Student: How does a binder grip a site where greasy side chains and exposed backbone lie among charged groups? The target is a DUF1667 domain-containing protein from Eubacteriales: MEKKELICVGCPLGCVVNVELEEGVIKNISGYSCKRGVTYAQKEITNPARIVTSTIKVEGGEKPLVSVKTKQNVPKNSIFQCMDDIRNVVARAPITAGDVLIENVAETGVEVVATKDVGIDVGTST

The starting binder is a nanobody, numbered sequentially along its chain: QVQLVESGGGLVQAEGSLRLSCLVSGDTFSKSYAGWYRQAPGKQREFVARITDHGTEIYADSVRGRFTISKDNSKKTLYLQMGSLQPEDTAVYYCRLSSSLDYWGQGTQVTVSS

In silico complex, binder last:
């Protein structure tokens, strides 16, 4: 039996939610005041790492943004820093799908790659 | 062995320009991601710009529109054209080559006076 304490951020009450686990399976959730506390606890426990998908700003492209993803899962506690790193760079077109746009996002050793091509904006400028 | 030699640094007045060069010895240059980082006194090294093996340019938002990265595979040289320089750009600038291994240059000092 493993026990974890979480602070729910789903409402202004900030309830302490207690989660009991057996072999990685949630057996009990208590201490919550609303449904949001249960949902929060389930998400926090069941997916501690994930692929991050987002967009990176594109300069000179036929589109102003390019879809990106992390190449591997990143720890959930690194996701805010991943989004901050992604927000603080700009890529210049052309962009080829698979291009590594960030090499070590949030110091995780994980690469952020473009998932689509974005061509140069040749139809509207000189 | 792969060696990286930076040049082009120096003292320049605000709103001035400099072009940094990084000459790469060895034959991995064209297949590598190449980039520039900088470190100001008392600060952590920060990303400035990178160019991919496909030629895609990525910039830190803080240098957007002021700096331009490029490379010449035939000369095995990475460039950073820096314009509209401000005192906040004062730092040691390092080139980096990344493939199977990471390679760093020794750095070149850029000082921007007001």
């Amino acid at each position: 039996m493993e026990k974890k304490e979480l602070i729910c951020v789903g409402c202004p009450l900030g309830c302490v939610v207690n989660v009991e686990l057996e072999e990685g399976v949630i057996k009990n959730i208590s201490g919550y005041s609303c449904k949001r506390g249960v949902t929060y606890a389930q998400k926090e426990i069941t997916n501690p790492a994930r692929i991050v998908t987002s967009t990176i700003k594109v300069e000179g492209g036929e589109k102003p943004l390019v879809s990106v993803k992390t190449k591997q899962n990143v720890p959930k506690n690194s996701i805010f820093q991943c989004m901050d790193d992604i927000r603080n760079v700009v890529a210049r077109a052309p962009i080829t799908a698979g291009d590594v746009l960030i090499e070590n996002v949030a110091e995780t050793g994980v690469e952020v790659v473009a998932t689509k091509d974005v061509g140069i904006d040749v139809g509207t400028s000189t | 062995q792969v060696q990286l030699v930076e040049s082009g640094g120096g003292l320049v007045q605000a709103e001035g320009s400099l072009r940094l060069s990084c000459l790469v010895s060895g034959d991995t240059f064209s297949k590598s991601y190449a980039g520039w980082y900088r470190q100001a006194p008392g600060k952590q090294r920060e990303f400035v710009a990178r160019i991919t093996d496909h030629g895609t340019e990525i910039y830190a938002d803080s240098v957007r529109g002021r700096f331009t990265i490029s490379k010449d595979n035939s000369k095995k040289t990475l460039y950073l054209q820096m314009g509209s320089l401000q005192p906040e750009d004062t730092a040691v600038y390092y080139c980096r080559l990344s493939s199977s291994l990471d390679y760093w240059g020794q750095g070149t000092q850029v000082t921007v006076s007001s």

Tutor: It has to cover the greasy parts while giving polar groups partners to replace the water they lose. Here that means a target strand containing Val89 to Arg92 and a loop containing Asp99 and Glu103. All structures and outcomes are model predictions, and experiments might show different effects on binding. Each step is compared with the best design so far, the template.

Student: The first swap is I58V. In the binder's CDR2, Ile58 rests against target Val89, Ala91 and Leu101. Does predicted binding go down?

Tutor: No, it goes up, and Val58 enters the template. Valine touches the same residues, so the contacts don't explain the gain. Perhaps the smaller branched side chain fits more easily.

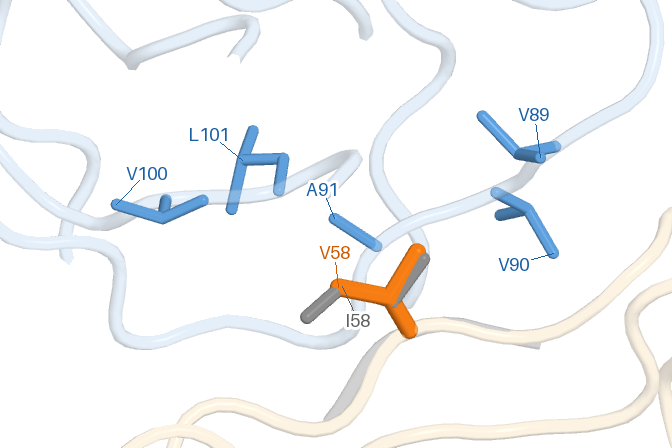
I58V beside target Val89, Ala91 and Leu101, with the old side chain gray, the new one orange and the target's residues blue. Each close-up shows one of several predicted models, with close polar atoms joined by dashes; some don't hold up in repeat predictions, and the text doesn't count them.

Student: Binder Tyr59 makes a backbone-to-backbone hydrogen bond with target Val90. Tell me whether Y59L leaves predicted binding better or worse.

Tutor: Neither; it looks about equal, so tyrosine stays. Leucine keeps that bond, which suggests the main chain matters more here than the ring.

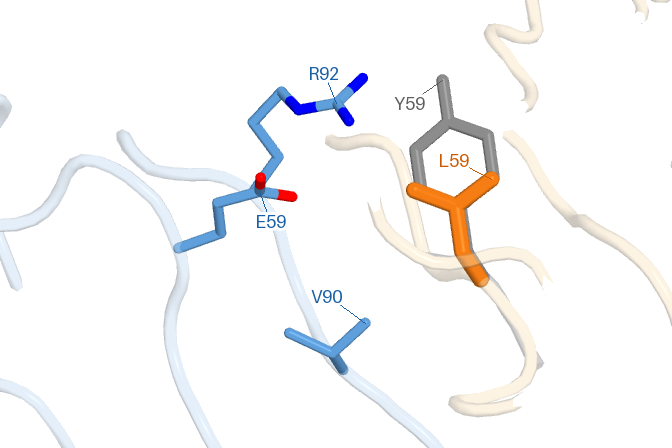
Y59L near target Glu59, Val90 and Arg92.

Student: Binder His54 lies against target Asp99 and hydrogen-bonds to it. Does H54D reduce the predicted affinity?

Tutor: Yes, sharply. The variant has no reliable placement on the target. It probably suffers from putting a carboxylate in place of a hydrogen-bond partner, facing another carboxylate.

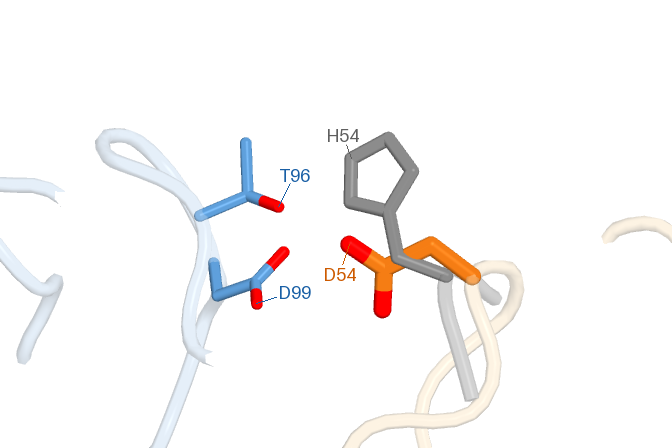
H54D overlaid on the template's pose, near target Thr96 and Asp99.

Student: Binder Thr52 only grazes target Asp99 and Val100. Evaluate the effect of T52M on computed affinity.

Tutor: It decreases. Methionine reaches target Val100, and binder Asp53 no longer sits near the like charge of target Asp99. Both sound helpful, so the contacts leave the loss unexplained; a long side chain may unsettle CDR2.

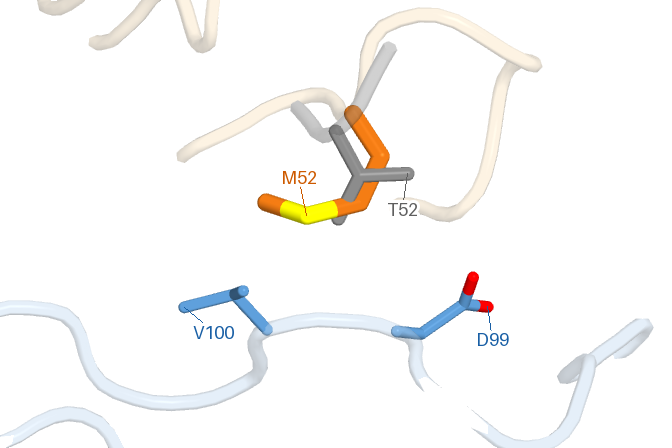
T52M beside target Asp99 and Val100.

Student: Binder Glu57 lies along target Arg92, pairing backbones with it and forming a salt bridge. What would you anticipate from E57W?

Tutor: A steep decline in predicted binding. Tryptophan keeps the backbone bond and side-chain contact, but the salt bridge goes. Binder Asp61 gains contact with target Val90, while binder Val58 loses target Val89. An aromatic ring apparently cannot replace the opposite charge.

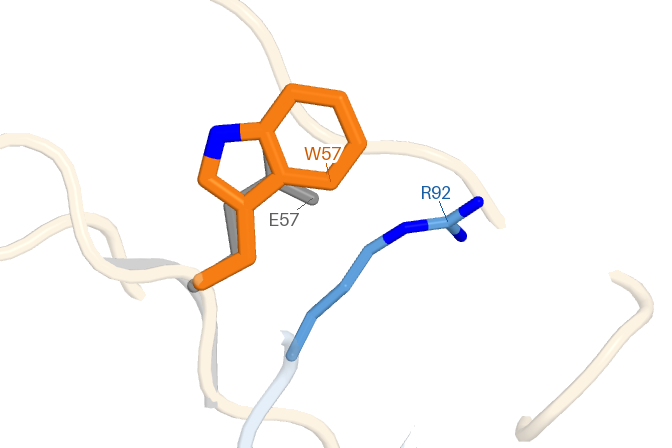
E57W beside target Arg92.

Student: Binder Arg50, in CDR2, leans on target Glu103 and forms a salt bridge with it. Is the R50L variant predicted to bind worse?

Tutor: Yes, far worse, and no dependable bound arrangement emerges. Leucine offers neither charge nor hydrogen bonds, which likely leaves the glutamate poorly compensated.

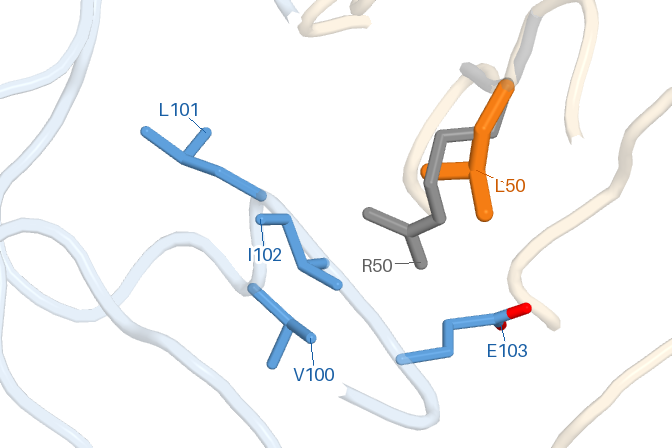
R50L overlaid on the template's pose, near target Val100, Leu101 and Glu103.

Student: From CDR3, binder Arg96 also makes a salt bridge with target Glu103. After R96T, does modelled binding fall?

Tutor: Yes, a long way, and the variant's position on the target becomes uncertain. Threonine is short and neutral, so the missing charge pair is the likely cause.

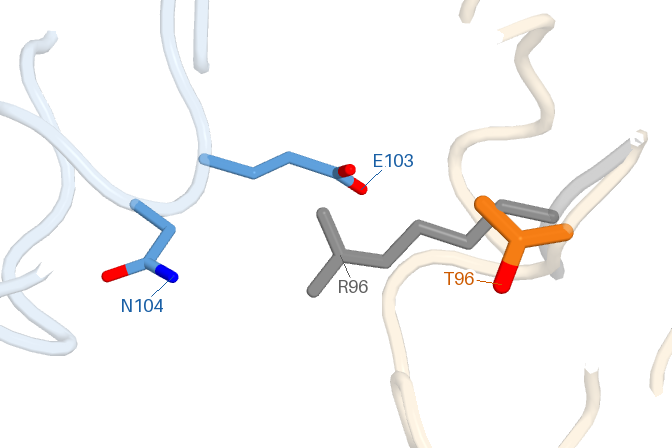
R96T overlaid on the template's pose, near target Glu103 and Asn104.

Student: Binder Thr56 touches target Ile95 and hydrogen-bonds to target Asp99 and the Pro94 backbone. Tell me whether T56Q is predicted to be better or worse.

Tutor: Much worse. Glutamine gives up those contacts and bonds to the backbone of target Arg92 instead. Binder His54 loses its hold on target Asp99, and binder Asp53 also moves away from it. The longer side chain seems to displace its neighbours.

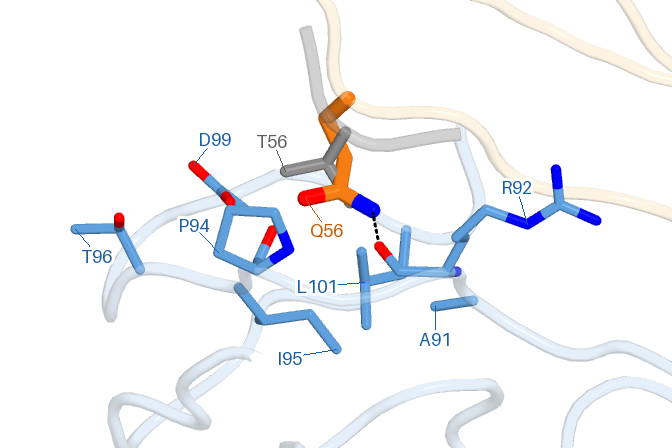
T56Q among target Arg92, Pro94, Ile95 and Asp99.

Student: Binder Ser98, in CDR3, just brushes target Glu103. Does S98D reduce the computed affinity?

Tutor: Yes, it reduces it. Aspartate also makes only marginal contact, but charges act at a distance, so repulsion from the glutamate is plausible.

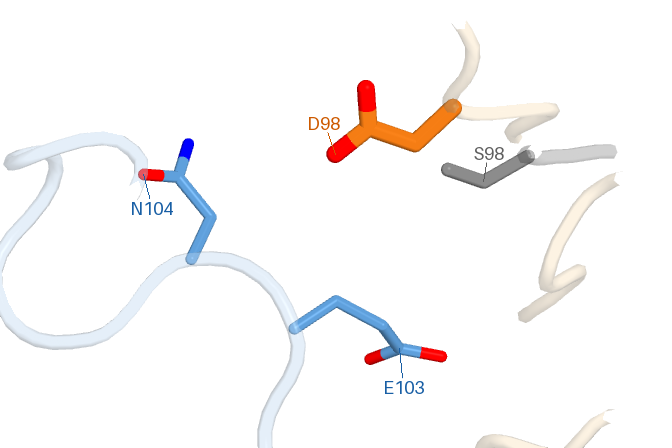
S98D near target Glu103 and Asn104.

Student: Back to binder Arg96 and its salt bridge with target Glu103. Evaluate the effect of R96S on predicted affinity.

Tutor: It decreases greatly, with no trustworthy model of the complex. As with threonine, a short hydroxyl side chain seems unable to stand in for a long cation.

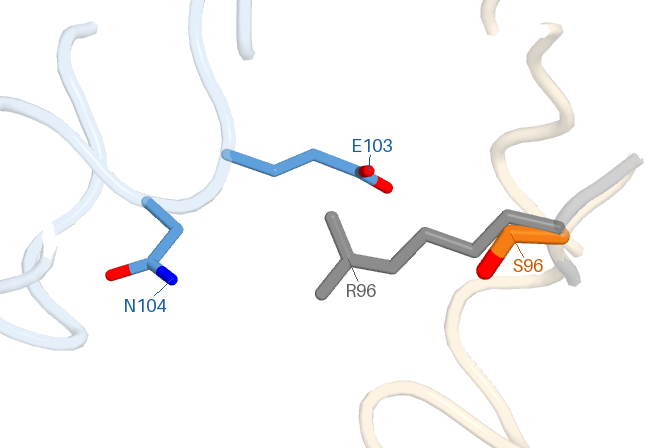
R96S overlaid on the template's pose, near target Glu103 and Asn104.

Student: In CDR1, binder Tyr33 rests on target Val100. What would you expect from Y33M?

Tutor: An improvement in predicted binding, so Met33 joins the template. Methionine touches both target Val100 and Glu103. New hydrogen bonds link binder Thr52 to target Asp99 and binder Ser98 to target Glu103. A flexible side chain may let those neighbours settle closer.

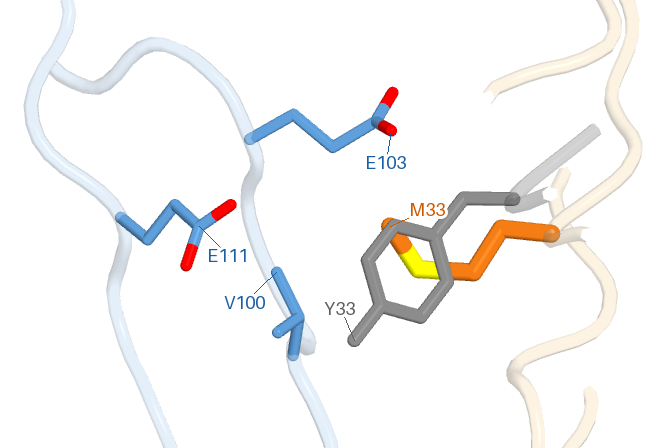
Y33M near target Val100, Glu103 and Glu111.

Student: Binder Arg50 now bonds to the backbone of target Leu101, besides its contact and salt bridge with target Glu103. Is R50Y expected to bind worse?

Tutor: Yes, much worse. Tyrosine touches target Leu101 and Glu103, and hydrogen-bonds to Glu103 and the target Val100 backbone. But the salt bridge is gone, binder Met33 loses target Glu103, and binder Thr52 loses its bond to target Asp99. Taken with leucine, this suggests the position needs positive charge.

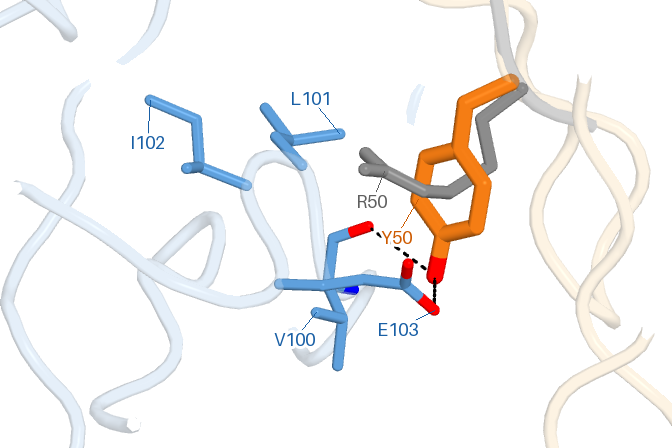
R50Y beside target Val100, Leu101 and Glu103.

Student: Binder Asp102, in CDR3, has no lasting contact with the target. Does predicted binding drop after D102S?

Tutor: No, it rises, and Ser102 is carried forward. Serine makes no lasting contact either, so the contacts offer no explanation. Removing a negative charge might ease the approach to an acidic patch, or alter the shape of CDR3.

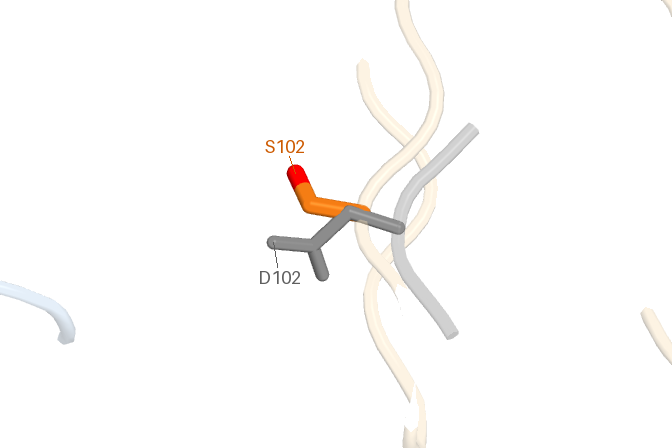
D102S, with no target residue close enough to be drawn.

Student: Binder Thr56 still touches target Ile95 and bonds to target Asp99 and the Pro94 backbone. Tell me whether T56E makes modelled binding better or worse.

Tutor: Far worse, with no convincing placement on the target. Glutamate has glutamine's length and probably adds repulsion from target Asp99.

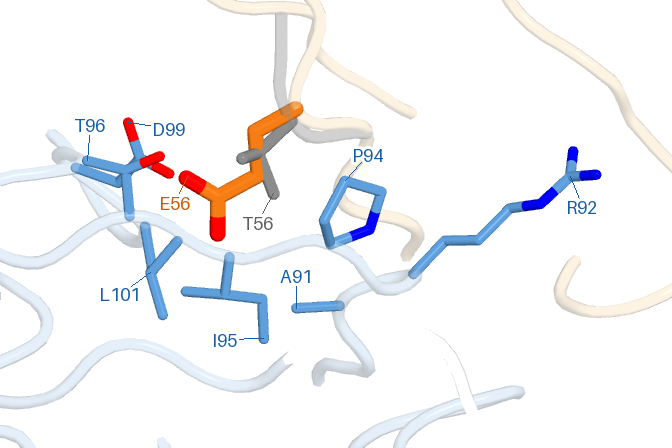
T56E overlaid on the template's pose, near target Pro94, Ile95 and Asp99.

Student: Binder Thr52 now sits against target Asp99 and hydrogen-bonds to it. Does T52S reduce the predicted affinity?

Tutor: Yes. Serine keeps the hydroxyl but holds no steady contact. Binder His54 no longer nestles against target Thr96 and Asp99, and binder Thr56 loses its bond to target Pro94, although binder Val58 gains target Val89 and Ala91. Since methionine also loses, threonine's compact branched shape may be what braces this loop.

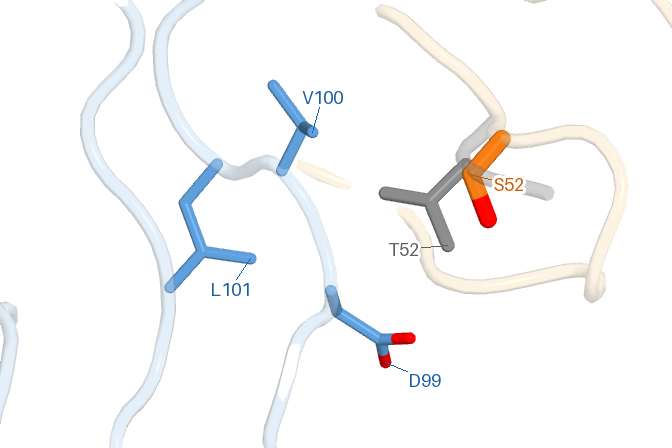
T52S near target Asp99, Val100 and Leu101.

Student: Binder Met33 touches target Val100 and Glu103. Evaluate the effect of M33Y on computed affinity.

Tutor: It decreases. Tyrosine touches only Val100, and binder Thr52 loses its bond to target Asp99. New contacts from binder Val58 to target Val89 and binder Arg64 to target Glu59 do not compensate. This mirrors the earlier swap, supporting the idea that methionine helps its neighbours fit.

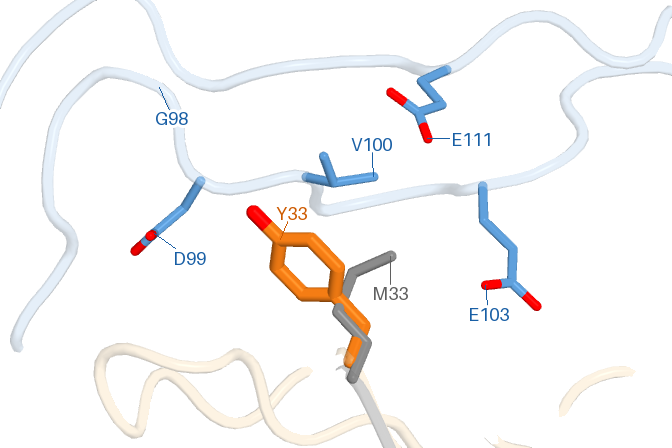
M33Y near target Asp99, Val100 and Glu103.

Student: Binder Arg96 still has its salt bridge to target Glu103. What would you anticipate from R96K?

Tutor: Essentially no change in predicted binding, so arginine stays. Lysine keeps the salt bridge, and another appears between binder Arg64 and target Glu59. Set against threonine and serine, this suggests that a positive charge with enough reach is what counts.

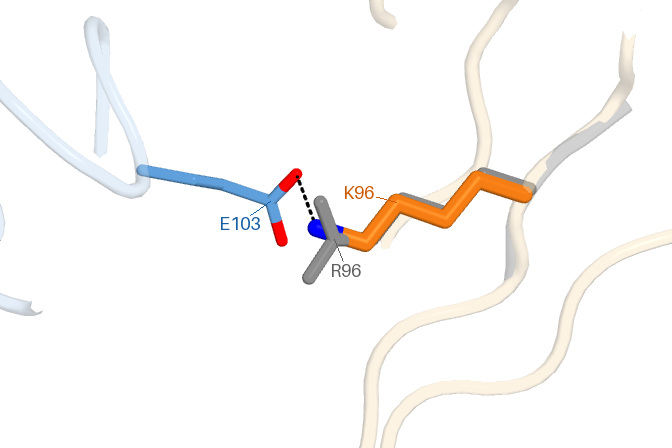
R96K beside target Glu103.

Student: Take binder Thr56, against target Ile95 and bonded to target Asp99 and the Pro94 backbone. Is T56V predicted to bind worse?

Tutor: Yes, far worse. Valine only skims those residues and target Arg92 and Leu101. Binder Thr52 loses target Asp99 and binder His54 loses target Thr96, though binder Val58 gains target Val89. Valine has threonine's shape without its hydroxyl, while glutamine and glutamate are polar but longer, so the position appears to need a hydroxyl on a short side chain.

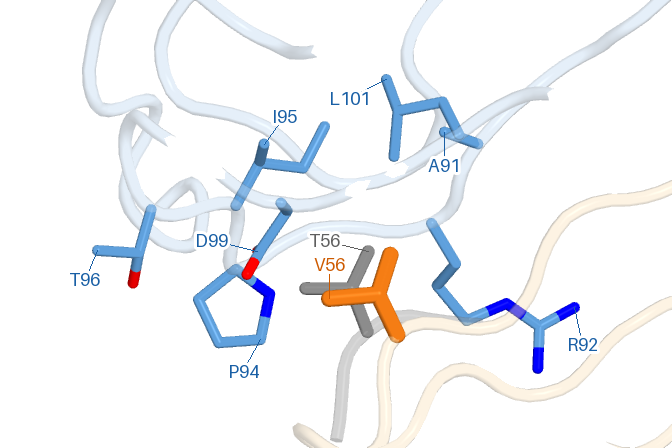
T56V among target Pro94, Ile95, Asp99 and Leu101.

Student: Which design comes out best overall?

Tutor: The one carrying Y33M+I58V+D102S, which is predicted to bind far better than the start, with a confidently modelled interface: QVQLVESGGGLVQAEGSLRLSCLVSGDTFSKSMAGWYRQAPGKQREFVARITDHGTEVYADSVRGRFTISKDNSKKTLYLQMGSLQPEDTAVYYCRLSSSLSYWGQGTQVTVSS

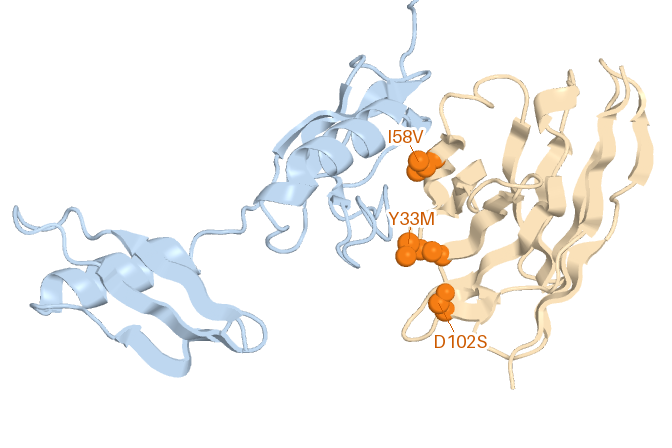
The final complex, with the target pale blue, the binder pale orange and the side chains that differ from the start as orange spheres.

Student: What does this target want from a binder?

Tutor: The predictions favor long, positive side chains around target Glu103: arginine at binder position 50, and arginine or lysine at 96. Binder Tyr37 and Ser98 add hydrogen bonds there. Around target Asp99 they favor compact hydrogen-bond partners, namely binder Thr52, His54 and Thr56.

Along the target strand, binder Glu57 and Tyr59 pair backbones with target Arg92 and Val90. Position 57 appears to need its negative charge, while 59 tolerates leucine. Binder Phe47 on target Val89 and binder Asp61 on target Lys57 and Asn88 extend the interface, though neither is varied here. For the greasy contacts, the predictions prefer methionine at binder 33 and valine at 58.

They argue against acidic side chains at binder 54, 56, 98 and 102, against changing the threonines at 52 and 56, and against trading the salt bridges at 50, 57 or 96 for neutral contacts.